Biochemist: A helical phenylalanine stands out at this site on our target, a methyltransferase from Alphaproteobacteria.

The target sequence is: MQGDCTALLRGVATASIDLVVTDPPYVCRYRDRSGRSVANDHQDDWIAPAFRELYRVLKPDTFCVSFYGWSHVEKFMRAWKEAGFTPVGHIVWPKNYASRRGYTAARHEQAFLLAKGRPPRPLVPFDDVQPWAYTGNMLHPTQKAVGVIRPLIEAFSAPGAVVLDPFLGSGTTGVAAIASGRRFVGMELDPEHFAVAERRITRAAEERKAA

The starting nanobody is: QVQLVESGGGLVQAGGSLRLSCAVSGRISSINIVGWFRQAPGKEREFVAGIIWRRNSTYVADSAKGRFTISRDNAKNSVYLQMDSLKPEDTALYYCAAVPAGIILVDFSEDFFAYWGQGTQVTVSS

How do they meet?

Structural biologist: The binder's CDR3 pairs its backbone with target Gly186 and Glu188, and its Ile104 lies against that phenylalanine, Phe194. Every structure and effect on binding here is computed, not measured. Numbering is sequential along each chain, not an antibody scheme.

Biochemist: Does leucine in place of Ile104, with isoleucine in place of Leu105, make a better binder?

Structural biologist: Yes, it is predicted to, and this becomes the parent sequence for the next comparison. Leu104 keeps target Leu168, Phe194, Glu198 and Ile201 but loses Ala197, while Ile105 still meets target Val185. Shifted branching may fit better, though the contacts show no clear reason.

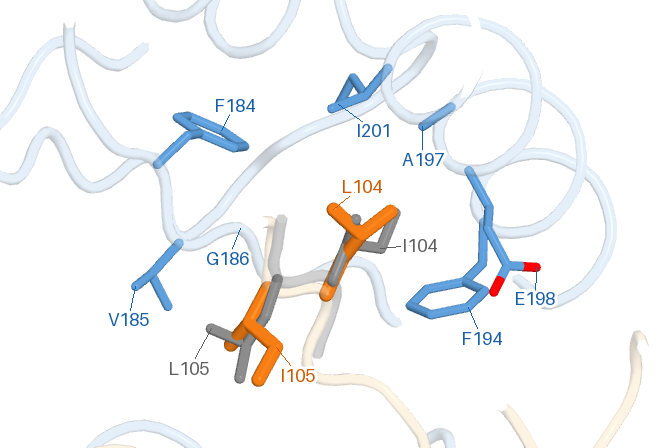
Leucine in place of Ile104 and isoleucine in place of Leu105 near target Val185 and Phe194, with old side chains gray, new ones orange and target residues blue. The close-ups each come from a single predicted structure, whose polar contacts are dashed; a bond that most other predictions lack is treated as absent in the text.

Biochemist: How do tyrosine in place of Arg54 and proline in place of Phe112 affect the bound state?

Structural biologist: It is predicted to be greatly destabilised. Arg54's salt bridge to target Glu198 and Phe112's contact with target Val185 are given up, and no reliable pose emerges.

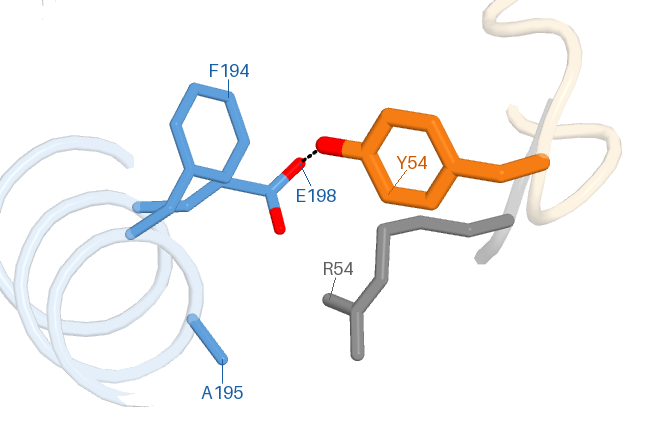
Tyrosine in place of Arg54, with target Phe194 and Glu198.

Biochemist: Verdict on arginine in place of Asp107 and glutamine in place of Asp111?

Structural biologist: Highly detrimental, as modelled. In the parent sequence, Asp107 pairs with target Arg183, while Asp111 only grazes the target. Two arginines could repel, but the variant cannot be placed confidently.

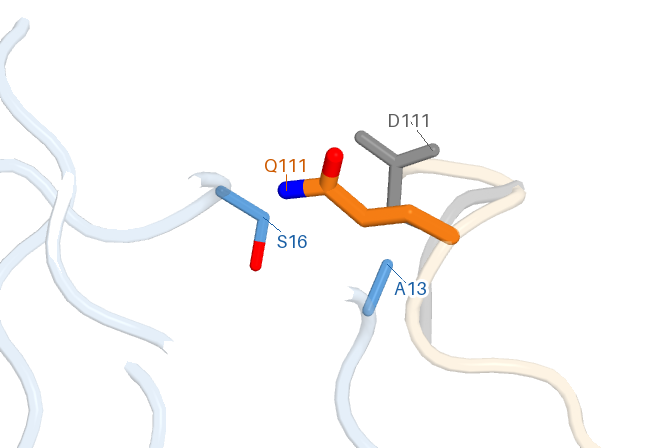
Glutamine in place of Asp111, with target Ala13 and Ser16.

Biochemist: Could threonines in place of Ser30 and Arg54, lysine in place of Arg55 and arginine in place of Gly102 weaken the interaction?

Structural biologist: Yes, a large weakening is predicted. Positions 54 and 55 both lose salt bridges to target Glu198, which may outweigh Arg102's new contacts with target Leu8, Leu189, Pro191 and Phe194. Position 30 stays uninvolved.

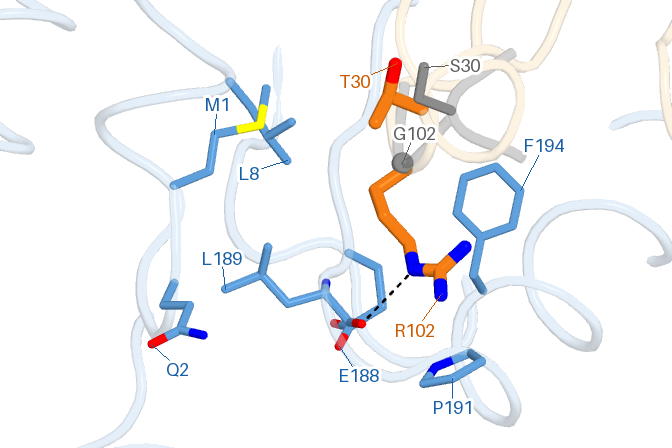
Arginine in place of Gly102 and threonine in place of Ser30, with target Glu188, Leu189 and Phe194.

Biochemist: Quick check on tyrosine in place of Gly102 and threonine in place of Leu104: gain, loss, or wash?

Structural biologist: A large predicted loss, with no dependable pose. Threonine may be too small and polar for Leu104's pocket beside target Phe194, or tyrosine may disturb the backbone bond to target Glu188.

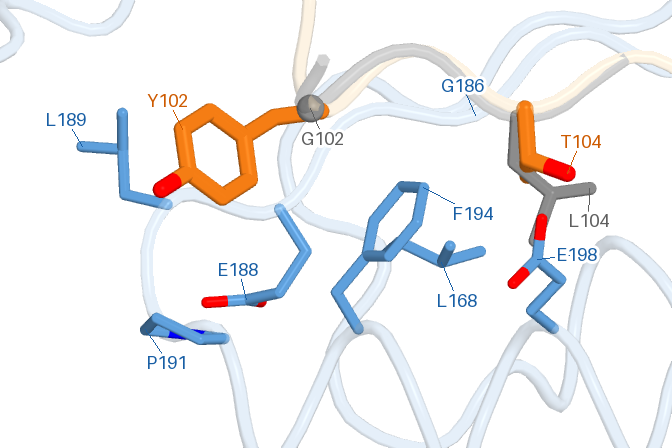
Threonine in place of Leu104 and tyrosine in place of Gly102, with target Leu168, Glu188 and Phe194.

Biochemist: Which way does binding move with methionine in place of Ile52, leucine in place of Arg55, phenylalanine in place of Ile105 and serine in place of Asp107?

Structural biologist: Sharply downward, in the prediction. Met52 and Leu55 rest against target Glu198, and Phe105 retains target Val185. However, the salt bridges from Arg55 to target Glu198 and Asp107 to target Arg183 vanish, and packing apparently cannot compensate.

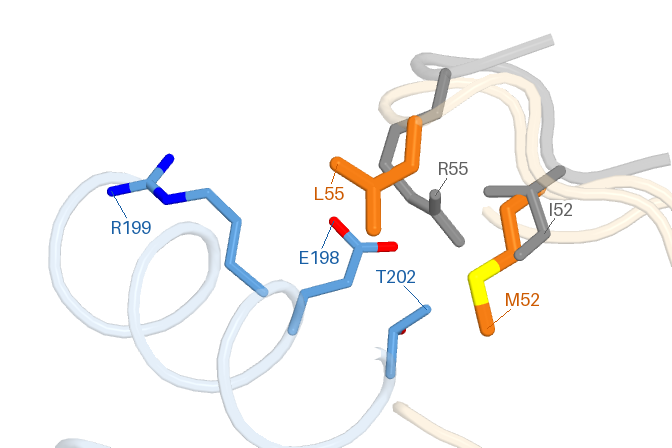
Leucine in place of Arg55 and methionine in place of Ile52, with target Glu198, Arg199 and Thr202.

Biochemist: Do histidine in place of Arg27, valine in place of Ile52 and glutamines in place of Gly102 and Leu104 make a better binder?

Structural biologist: No, a far worse one is predicted, and its placement is uncertain. Arg27 and Ile52 have little target contact to lose. I suspect a polar amide suits Leu104's hydrophobic pocket poorly, but that mutation isn't isolated.

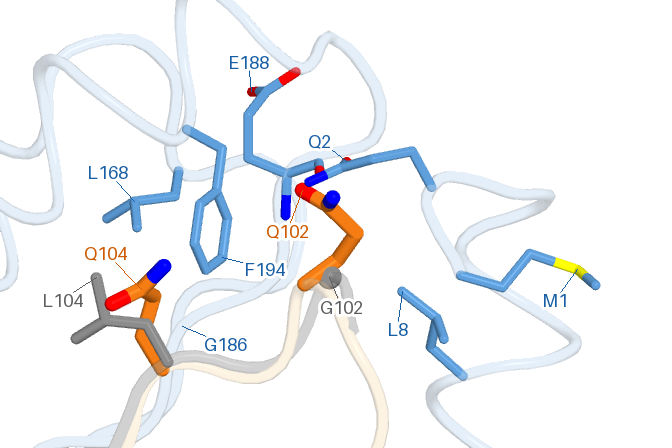
Glutamines in place of Leu104 and Gly102, laid onto the parent sequence's pose near target Leu168, Glu188 and Phe194.

Biochemist: How would you characterise the bound state with alanines in place of Tyr59 and Gly102?

Structural biologist: Essentially unaltered in the model, so the parent sequence stays. Position 59 makes no stable contact either way. Ala102 keeps the backbone bond to target Glu188 and reaches target Leu189, so a methyl group seems tolerated.

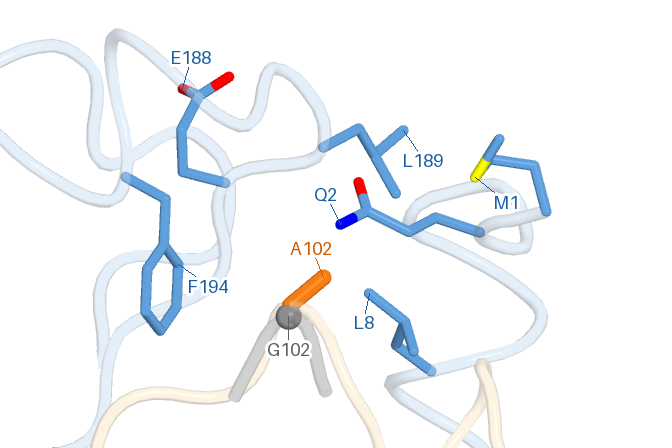
Alanine in place of Gly102, with target Glu188 and Leu189.

Biochemist: Verdict on glutamine in place of Ile103 and tyrosine in place of Asp107?

Structural biologist: Strongly detrimental, by prediction. Position 103 trades target Leu8 for Val185. Tyr107 lies against target Val162 and Arg183 without a salt bridge, and binder Arg55 loses its bridge too. Lost charge pairing and a polar group on a greasy patch could both contribute.

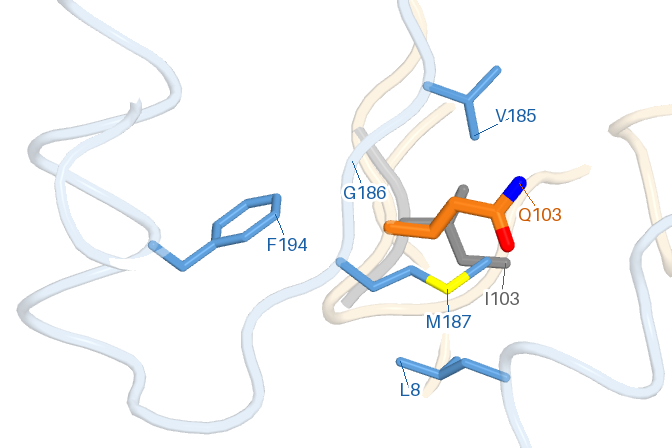
Glutamine in place of Ile103, with target Leu8, Val185 and Met187.

Biochemist: Could histidine in place of Asn32 and asparagine in place of Asp111 weaken the interaction?

Structural biologist: Unlikely; they are expected to strengthen it, and both join the parent sequence. His32 settles against target Phe194, which Asn32 only brushes, while position 111 remains peripheral near target Gly11. Ring packing may help, as may removing the charge.

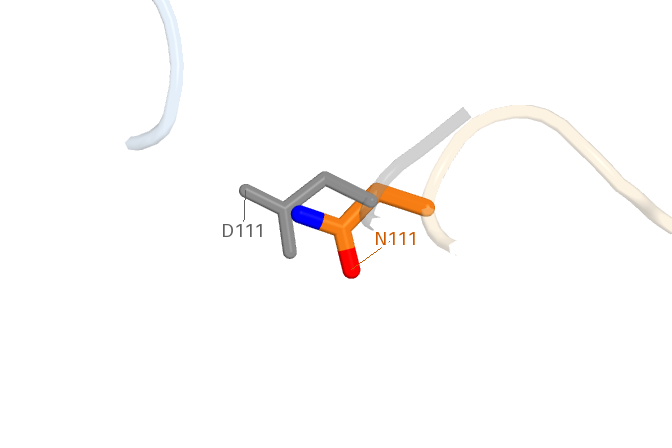
Asparagine in place of Asp111, with no target residue close enough to draw.

Biochemist: Valine in place of Ile103 and threonine in place of Val106: gain, loss, or wash?

Structural biologist: A large predicted gain, and both are kept. Val103 retains target Leu8 but leaves Met187. Thr106 still meets target Ile178 and adds packing and hydrogen bonds with target Phe184, reaching its backbone through both main chain and hydroxyl. Threonine resembles valine in shape, so it plausibly extends the strand pairing without sacrificing fit. Binder Asn111 also gains a backbone bond to target Ala13.

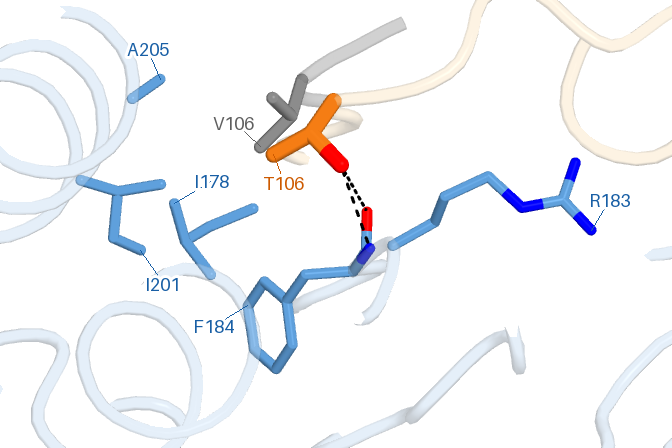
Threonine in place of Val106, with target Ile178 and Phe184.

Biochemist: Which direction does binding take with aspartate in place of Ser29, arginine in place of His32, lysine in place of Arg55 and tyrosine in place of Phe112?

Structural biologist: No real change is predicted, so none is kept. Arg32 retains target Phe194 and joins Lys55 in pairing with target Glu198. Tyr112 loses target Val12 and Ile17, and Asp29 stays uninvolved. Gains and losses may cancel.

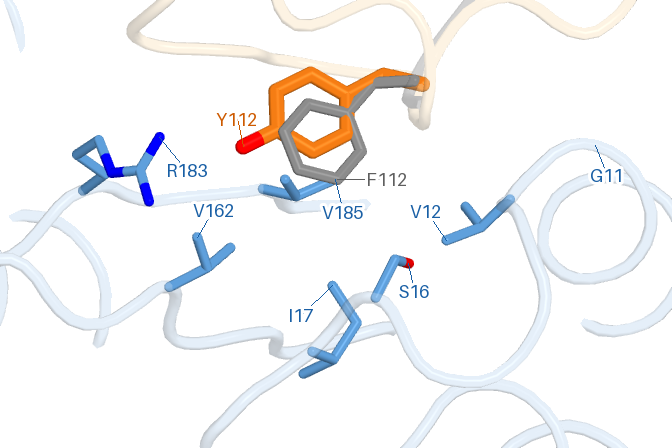
Tyrosine in place of Phe112, with target Val12, Ile17, Val162 and Val185.

Biochemist: Does isoleucine in place of Val103, with valine in place of Leu104, make a better binder?

Structural biologist: No, a worse one, as computed. Ile103 regains target Met187, but positions 104 and 106 stop packing against target Phe184, and Asn111 loses its backbone bond. Valine may be too short at 104.

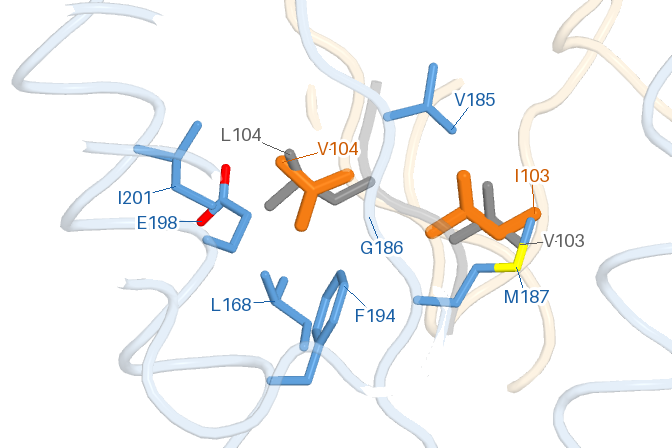
Valine in place of Leu104 and isoleucine in place of Val103, with target Met187, Phe194 and Ile201.

Biochemist: What impact do serine in place of Ile52 and tyrosine in place of Ala101 have on the bound state?

Structural biologist: It is modelled as about unchanged, and the parent sequence stays. Ser52 gives up a glancing contact with target Glu198. Position 101 goes from skimming target Leu8 to resting on Phe194, without evident net benefit.

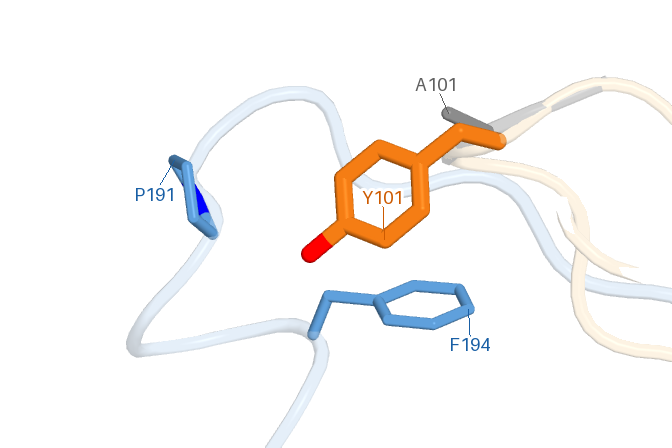
Tyrosine in place of Ala101, with target Pro191 and Phe194.

Biochemist: Verdict on aspartate in place of Arg54, leucine in place of Pro100, lysine in place of Ala101 and tyrosine in place of Phe112?

Structural biologist: Beneficial, in the prediction, and all are kept. Leu100 packs against target Leu8, which proline hardly reaches, and binder Leu104 gains target Ala197. Position 101 remains marginal, Tyr112 again loses target Val12 and Ile17, and Arg54 by now has no salt bridge to lose. Added hydrophobic contact may explain the gain, though no single mutation can be credited.

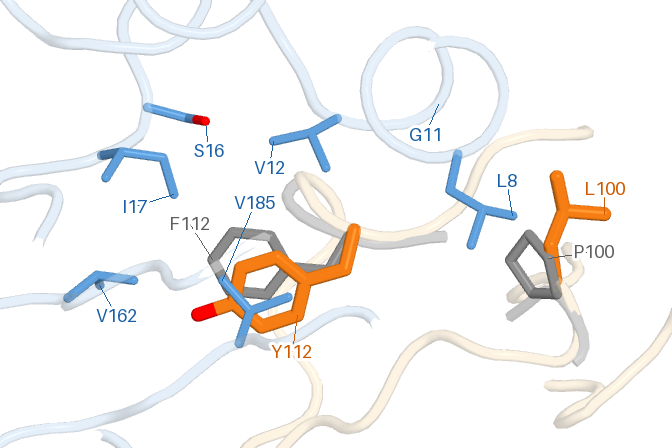
Tyrosine in place of Phe112 and leucine in place of Pro100, with target Leu8, Val162 and Val185.

Biochemist: Which design is best overall?

Structural biologist: That variant, which has a confidently modelled interface and is predicted to bind far better than the start: QVQLVESGGGLVQAGGSLRLSCAVSGRISSIHIVGWFRQAPGKEREFVAGIIWDRNSTYVADSAKGRFTISRDNAKNSVYLQMDSLKPEDTALYYCAAVLKGVLITDFSENYFAYWGQGTQVTVSS

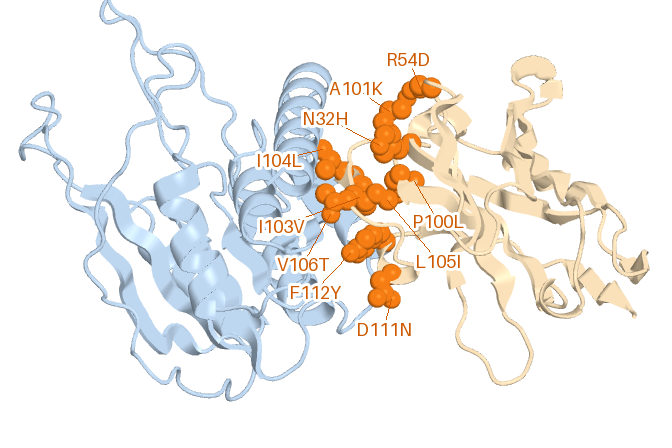
The final complex, with target pale blue, binder pale orange and side chains that differ from the start as orange spheres.

Biochemist: What does this target want from a binder?

Structural biologist: The predictions favor a CDR3 whose backbone at 102, 104 and 106 pairs with target Glu188, Gly186 and Phe184. They favor glycine or alanine at 102, leucine at 104 in the pocket by target Phe194, and threonine at 106 together with valine at 103. Hydrophobic side chains at 100, 103 and 105 cover target Leu8 and Val185, helped by an aromatic at 112, while binder His32 rests on target Phe194.

Around that core, they favor aspartate at 107 for target Arg183 and a positive charge at 55 for target Glu198. They argue against breaking those pairs, adding bulk at 102, or putting polar or shorter residues at 104, though each lesson is inferred from mutations made in combination.